# Nanobody replacements against a NUDIX hydrolase

The target is a NUDIX hydrolase from a Flavobacteriales bacterium, and the binder is a nanobody (VHH).

Target sequence: MSQKYKVYINNQLKVVGENWKFFKSKYLLVKAAGGIVYNANNELLMIYRNNKWDLPKGKIEKGETPKQCALREVEEETGVKKLKILDNVCEKTYHTYKENGKDILKKTYWYRMYTDWNGHLTPQSNEGINIACWVNKSNQKEKIANSFNNIKDLFVNETV

Starting nanobody: QVQLQESGGGLVQAGGSLRLSCTTSGFLLGIYHMSWFRQAPGEEREFVGAISVVDGKTDYADSVEGRFTISRDNAKNTFYLQMNSLKTEDTAVYYCARIPLRKNPRDPNNPEAVWGQGTQVTVSS

Predicted starting complex, target first:
Amino acid sequence: MSQKYKVYINNQLKVVGENWKFFKSKYLLVKAAGGIVYNANNELLMIYRNNKWDLPKGKIEKGETPKQCALREVEEETGVKKLKILDNVCEKTYHTYKENGKDILKKTYWYRMYTDWNGHLTPQSNEGINIACWVNKSNQKEKIANSFNNIKDLFVNETV
Amino acid sequence: QVQLQESGGGLVQAGGSLRLSCTTSGFLLGIYHMSWFRQAPGEEREFVGAISVVDGKTDYADSVEGRFTISRDNAKNTFYLQMNSLKTEDTAVYYCARIPLRKNPRDPNNPEAVWGQGTQVTVSS
């Protein structure tokens, strides 16, 4: 069985197999990392940006590991503190977009995280993040349904 | 749906060992205890042990402490119950369960628990 890659193009799934190297060559690769963050009450940390619910993430900087980036970006975008990465296993998502006339393929590393911090969240409004909040279990399905399909994929085994 | 599947049960002589596995069908999200329970015919489910997914701390019933060990393999989404020095009274169906972190991992009656289907362990004299 060959390795397959799920890529979201205009929010629609494309599965790429043996032609992965050729597919990638058509894009400028951008790497990002983010967090799937729960607190002790199993509430999910979510942000609201561009009329969609999303998870906190951002671009990896030079010299930064994906884990370092995930921790930094989650804190910057939401104000959350005392983050702990639960294990070294991460999920990866791929999606495309256009920026400054360039076709971008974004690879995002997603880490599961925990915090017992209970302070106030501060959404990073200068990045267009209007809301940062803890979403309780009963409301998670609705907010995930109002997210991009690559985000929905992270929850396929939990939300049904 | 997250589903749990136990494996590794069977027939073993007293004094022997078995290792049970509890494997999840998908990416385990959230913050939970992973508990092992057992049930002999005609009896209530009995707590065996638990591990916290946050810090790896374990908790064991007095009847099994020193003989049973719980561990996890994060790369395989698998939790193990190593059972050593088995006795005939250890004969039971063994269940793994996912229990919310802030709930009591020893409580078999938590309505939020997710249960596996169980695996039979039979210890002969």

The target's site combines strand residues such as Y38, R112 and Y114, helical F155, and loops around N41, D87 and E158. Numbering is sequential along each chain, not by an antibody scheme. All structures and binding outcomes here are computed predictions, not laboratory measurements.

## Round 1

Problem: The replacement is L to Y at position 101, in CDR3. The leucine only grazes target N42 and Y114. How does tyrosine fare?

Solution: It comes out ahead of the start in the prediction and is kept. Y101 rests against target A40, probably because its ring reaches surface that leucine misses.

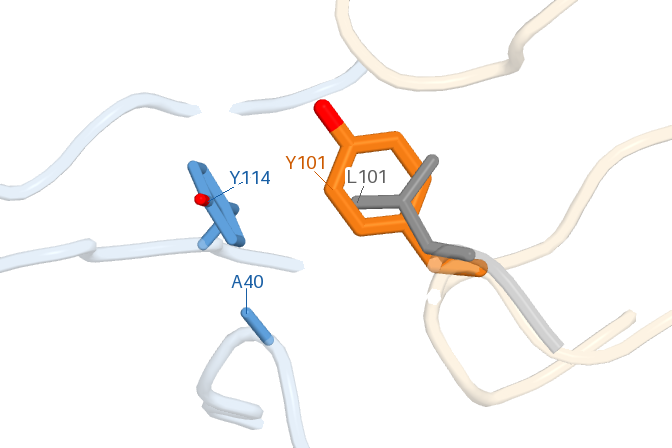
L to Y at position 101 near target A40 and Y114, with the old side chain gray, the new one orange and target residues blue. Each close-up shows one of several predicted models, with close polar atoms joined by dashes; the text follows the consensus of the predictions, so the two can differ.

## Round 2

Problem: In CDR1, I31 lies against target Y38 and Y114 and makes a backbone hydrogen bond to N42. What follows from I to V at position 31?

Solution: A predicted gain follows, and valine is carried forward. It gives up Y38 but keeps the other contacts, while binder Y101 now reaches target Y114. The smaller side chain may let both loops settle better.

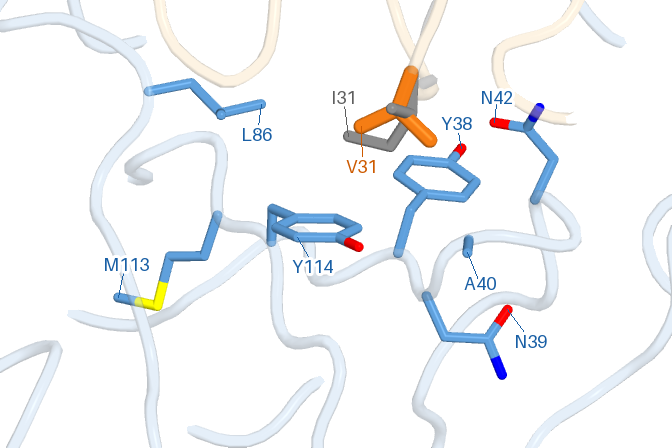
I to V at position 31, with target residues including Y38, N42 and Y114.

## Round 3

Problem: Binder R98, in CDR3, forms a salt bridge with target E158. What does R to N at position 98 do?

Solution: It brings a predicted loss, so arginine stays. N98 has no lasting target contact, and binder L29 loses target I36. Short, neutral asparagine seems unable to replace the charge pair.

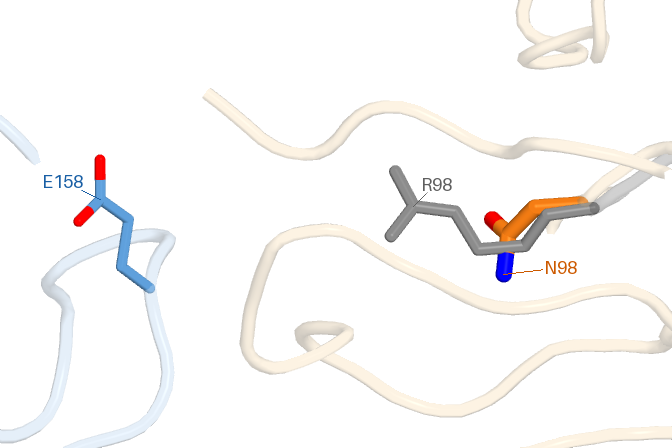
R to N at position 98 beside target E158.

## Round 4

Problem: V53, in CDR2, just brushes target L86. How does V to L at position 53 compare with the best design so far?

Solution: It falls behind in the prediction and is dropped. Leucine likewise just brushes L86, so the contacts do not explain the difference.

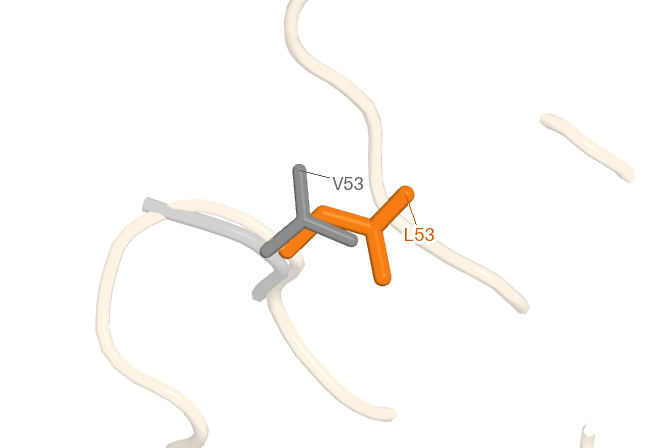
V to L at position 53, with no target residue close enough to draw.

## Round 5

Problem: R to N at position 98 is paired with Y to V at position 101. The arginine bridges to target E158, and the tyrosine meets target A40 and Y114. What happens?

Solution: The predicted loss is large, and neither is kept. V101 retains both partners, but the salt bridge disappears and the binder shifts. Its V31 gains target L86, while F27 loses target E91 and L29 loses target I36 and Y38. Since N98 alone costs less, valine probably adds to the damage.

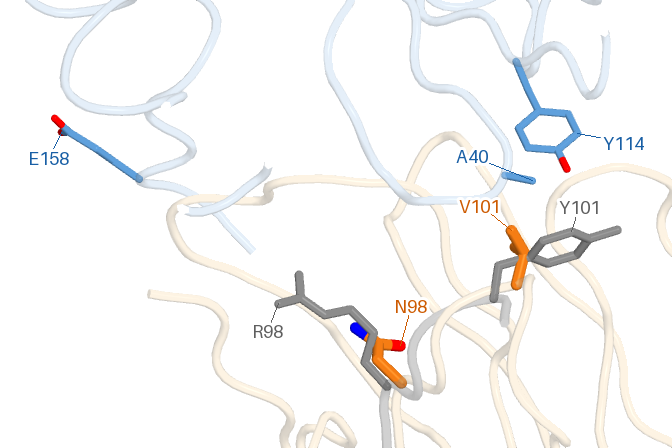
R to N at position 98 and Y to V at position 101, near target A40, Y114 and E158.

## Round 6

Problem: V to I at position 31 accompanies R to S at position 102, in CDR3. The valine contacts target N42 and Y114; the arginine lies along target A40 and N41, hydrogen-bonding to the latter. How does the pair fare?

Solution: It comes out far behind in the prediction and is discarded. I31 regains target Y38, but S102 loses N41 and scarcely reaches A40. Both may contribute, as isoleucine trails valine in round 2 and serine is not tested alone.

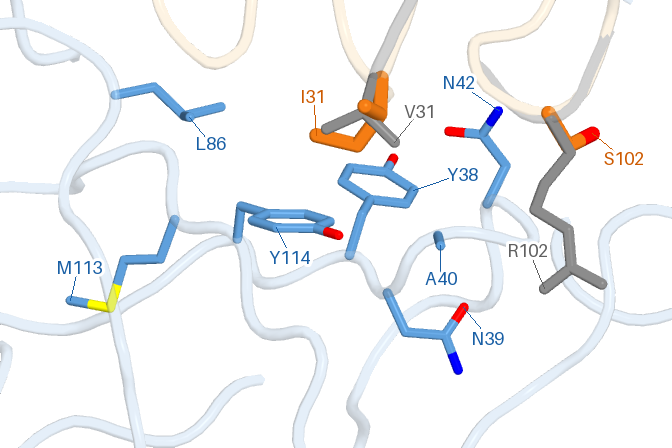
V to I at position 31 and R to S at position 102, with target residues including Y38, A40, N42 and Y114.

## Round 7

Problem: G to T at position 26, in CDR1, comes with V to P at position 54, in CDR2. The glycine skims target N157; the valine touches target Y114 and makes a backbone hydrogen bond to K84. What is the result?

Solution: The pair yields a predicted gain, and both are kept. T26 sits against N157, while P54 preserves valine's contacts. Binder F27 trades target E91 for D87 and V89, V31 gains target A40, and Y101 leaves target Y114. Threonine's added surface or proline's rigidity could help; this round cannot separate them.

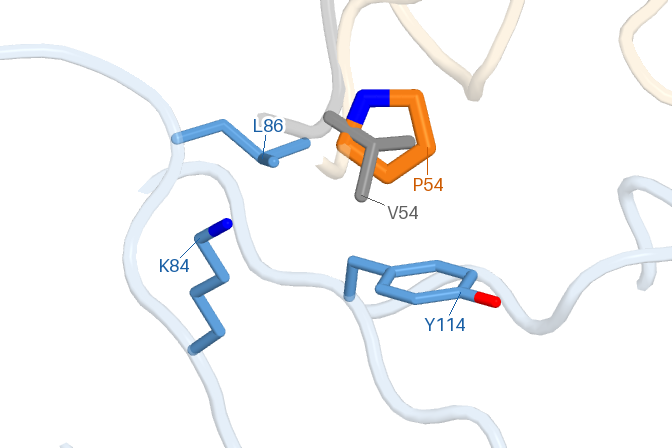
V to P at position 54 near target K84, L86 and Y114.

## Round 8

Problem: Binder R102 rests on target A40 and hydrogen-bonds to N41. What comes of R to F at position 102?

Solution: A large predicted loss leaves arginine in place. The variant cannot be placed reliably on the target. A rigid ring with no hydrogen-bonding group plausibly suits the polar N41 poorly.

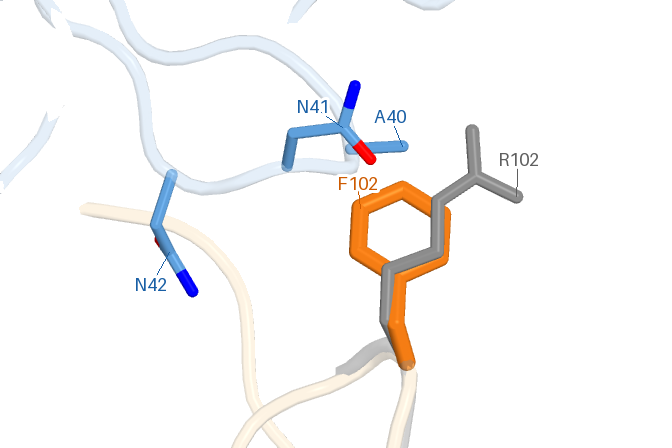
R to F at position 102, laid onto the earlier design's pose near target A40, N41 and N42.

## Round 9

Problem: CDR1 receives T to H at position 26 and G to V at position 30. The threonine contacts target N157, and the glycine lightly touches target Y38, N42 and L86. Where does this variant land?

Solution: It lands far behind in the prediction and is dropped. No dependable binding arrangement emerges. Valine may crowd the loop or histidine may fit poorly, but neither is isolated here.

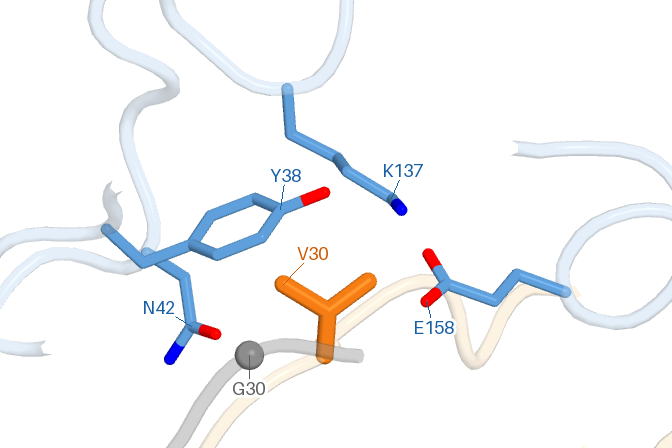
G to V at position 30 near target Y38, N42, K137 and E158.

## Round 10

Problem: CDR2 receives S to D at position 52 and P to V at position 54. The serine has no consistent partner, while the proline contacts target K84 and Y114. What is the effect?

Solution: The predicted loss is large, so neither is adopted. D52 finds no steady partner, and V54 keeps proline's contacts and adds target L86. Binder Y101 regains target Y114, but F27 loses target D87 and V89, and V31 loses target A40. Either the new charge or the lost rigidity might unsettle neighbouring CDR1.

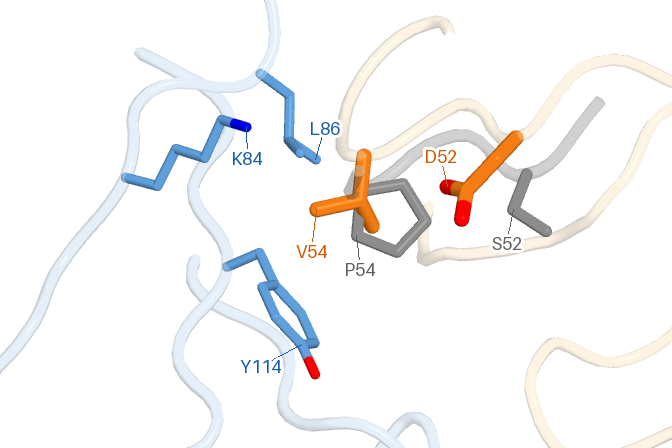
S to D at position 52 and P to V at position 54, with target K84, L86 and Y114.

## Round 11

Problem: L29, in CDR1, sits among target Y38, R112, F155 and E158. How does L to N at position 29 fare?

Solution: It comes out far behind in the prediction, and leucine stays. The binder's placement becomes uncertain. Asparagine is similar in size but polar, which suggests that these aromatic rings and long side chains favor a hydrophobic partner.

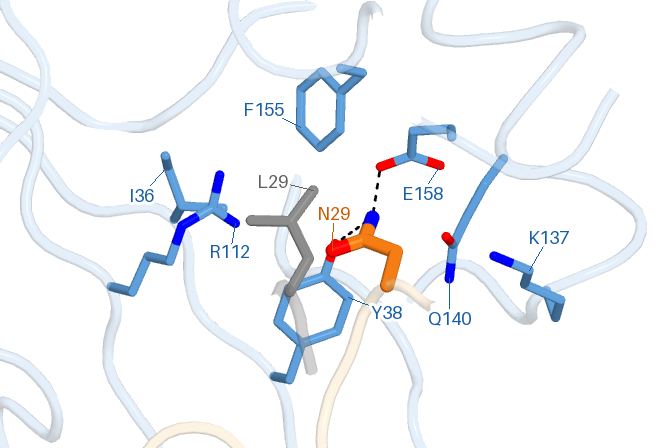
L to N at position 29, with target residues including Y38, R112, F155 and E158.

## Round 12

Problem: Binder T26 lies against target N157. What does T to G at position 26 do?

Solution: It causes a large predicted loss, so threonine remains. Glycine hardly reaches N157, binder F27 loses target D87, and the binder's framework R72 loses its hydrogen bond to the backbone of target L86. This isolates threonine's value when P54 is present, perhaps through both direct contact and a steadier CDR1.

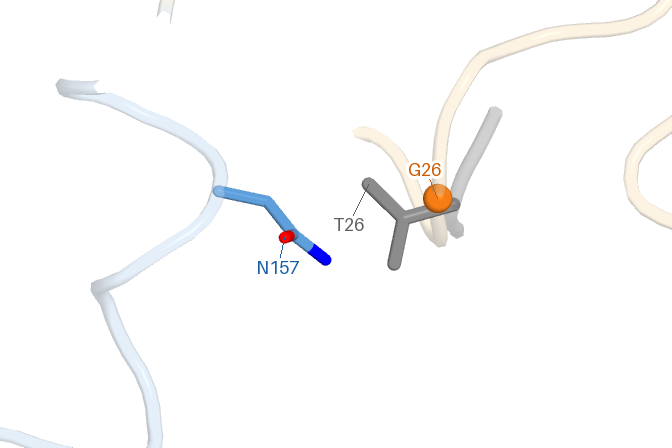
T to G at position 26 beside target N157.

## Round 13

Problem: Binder G30 makes only glancing contact with target Y38, N42 and L86. What about G to M at position 30?

Solution: The variant falls far behind in the prediction and is set aside. M30 presses on N42, but binder F27, V31 and R72 lose contacts with target D87, A40 and L86, respectively. The added bulk probably displaces the surrounding interface.

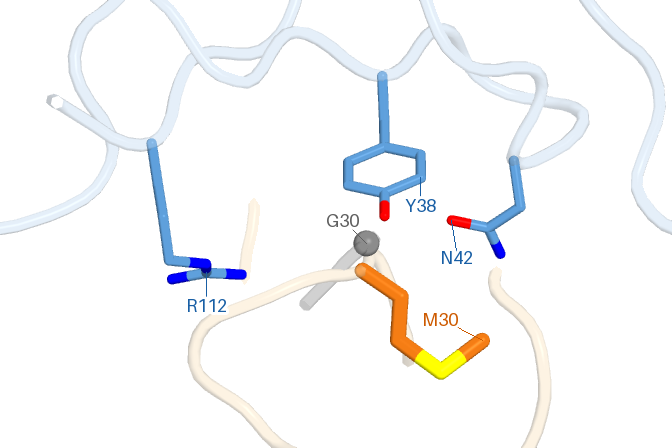
G to M at position 30 near target Y38, N42 and R112.

## Round 14

Problem: F27, in CDR1, lies across target D87, V89 and R112. How does F to I at position 27 compare?

Solution: It gives a predicted loss, and phenylalanine is retained. I27 touches R112 and E158 instead. Binder L29 gains a backbone hydrogen bond with target T159, while R72 loses its bond to target L86. The broad ring seems better able to span the D87 and V89 patch.

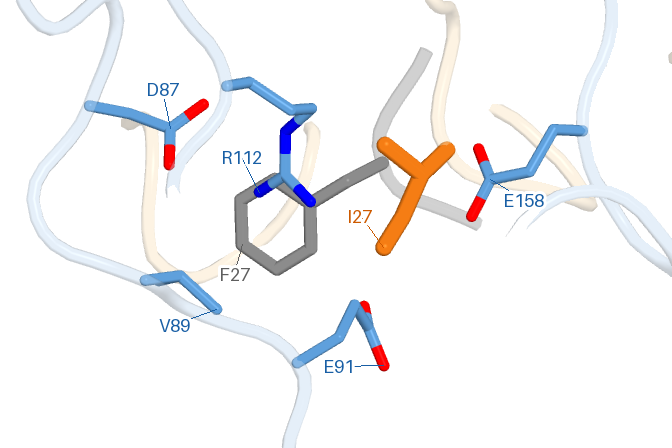
F to I at position 27 near target D87, V89, E91, R112 and E158.

## Round 15

Problem: F to E at position 27 joins L to V at position 29. Both old residues touch target R112, with phenylalanine also meeting D87 and V89, and leucine Y38, F155 and E158. What results?

Solution: The pair comes out far behind in the prediction and is not kept. Its position on the target is unresolved. Glutamate may be repelled by D87, and valine may underfill leucine's space, but their shares are unknown.

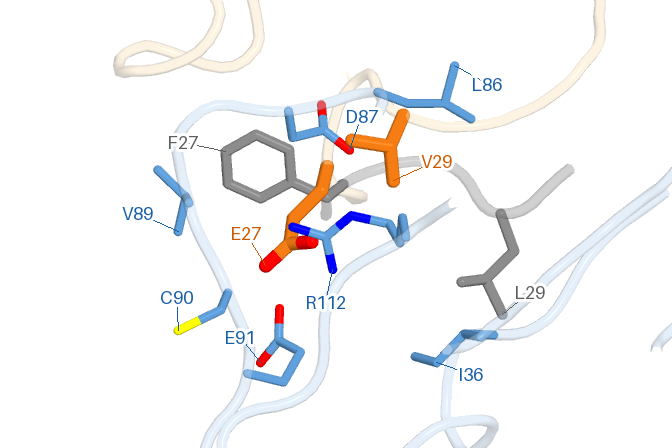
F to E at position 27 and L to V at position 29, laid onto the earlier design's pose near target residues including I36, D87, V89 and R112.

## Round 16

Problem: The replacement is R to N at position 102, where arginine touches target A40 and hydrogen-bonds to N41. What changes?

Solution: The prediction is about level, and the best design so far keeps arginine. N102 gives up the packing on A40 but still bonds to N41. Alongside the serine and phenylalanine variants, this suggests that the hydrogen bond matters more than charge or length.

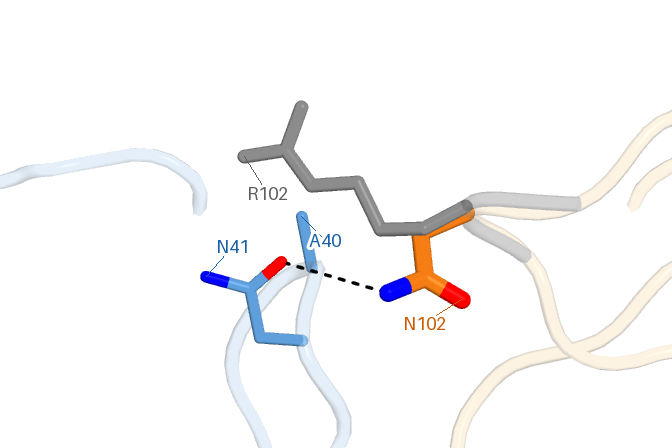
R to N at position 102 near target A40 and N41.

## The best design and what the target wants

The best design overall comes from round 7 and is far ahead of the start in the prediction. It carries four replacements, giving T26, V31, P54 and Y101.

Final nanobody: QVQLQESGGGLVQAGGSLRLSCTTSTFLLGVYHMSWFRQAPGEEREFVGAISVPDGKTDYADSVEGRFTISRDNAKNTFYLQMNSLKTEDTAVYYCARIPYRKNPRDPNNPEAVWGQGTQVTVSS

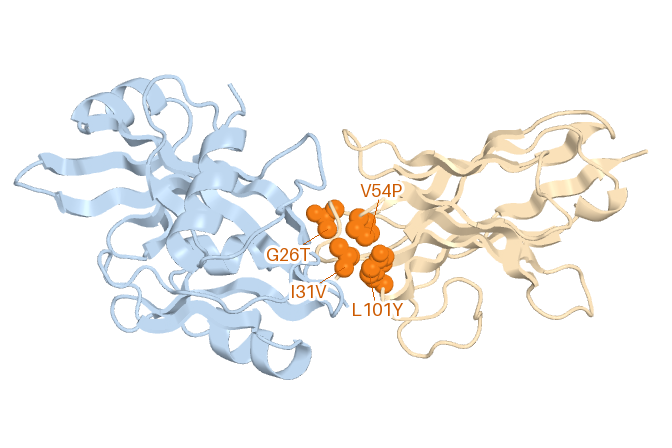
The whole final complex, with the target pale blue, the binder pale orange and side chains that differ from the start as orange spheres.

The predictions favor a closely fitted CDR1: threonine at 26 against target N157, an aromatic ring at 27 across D87, V89 and R112, and hydrophobic leucine at 29 beside Y38 and F155. They prefer glycine at 30 and compact valine at 31.

In CDR3, they favor arginine at 98 for its pairing with target E158, tyrosine at 101 against target A40, and a side chain at 102 that can hydrogen-bond to target N41, such as arginine or asparagine. In CDR2, valine is preferred to leucine at 53, and proline at 54 fits against target K84 and Y114, though its own contribution is never isolated.

The predictions argue against polarity at binder position 29, bulk at 30, glycine at 26, a short neutral residue at 98 and a nonpolar ring at 102. Acidic residues at 27 and 52 are suspect too, but appear only in paired replacements.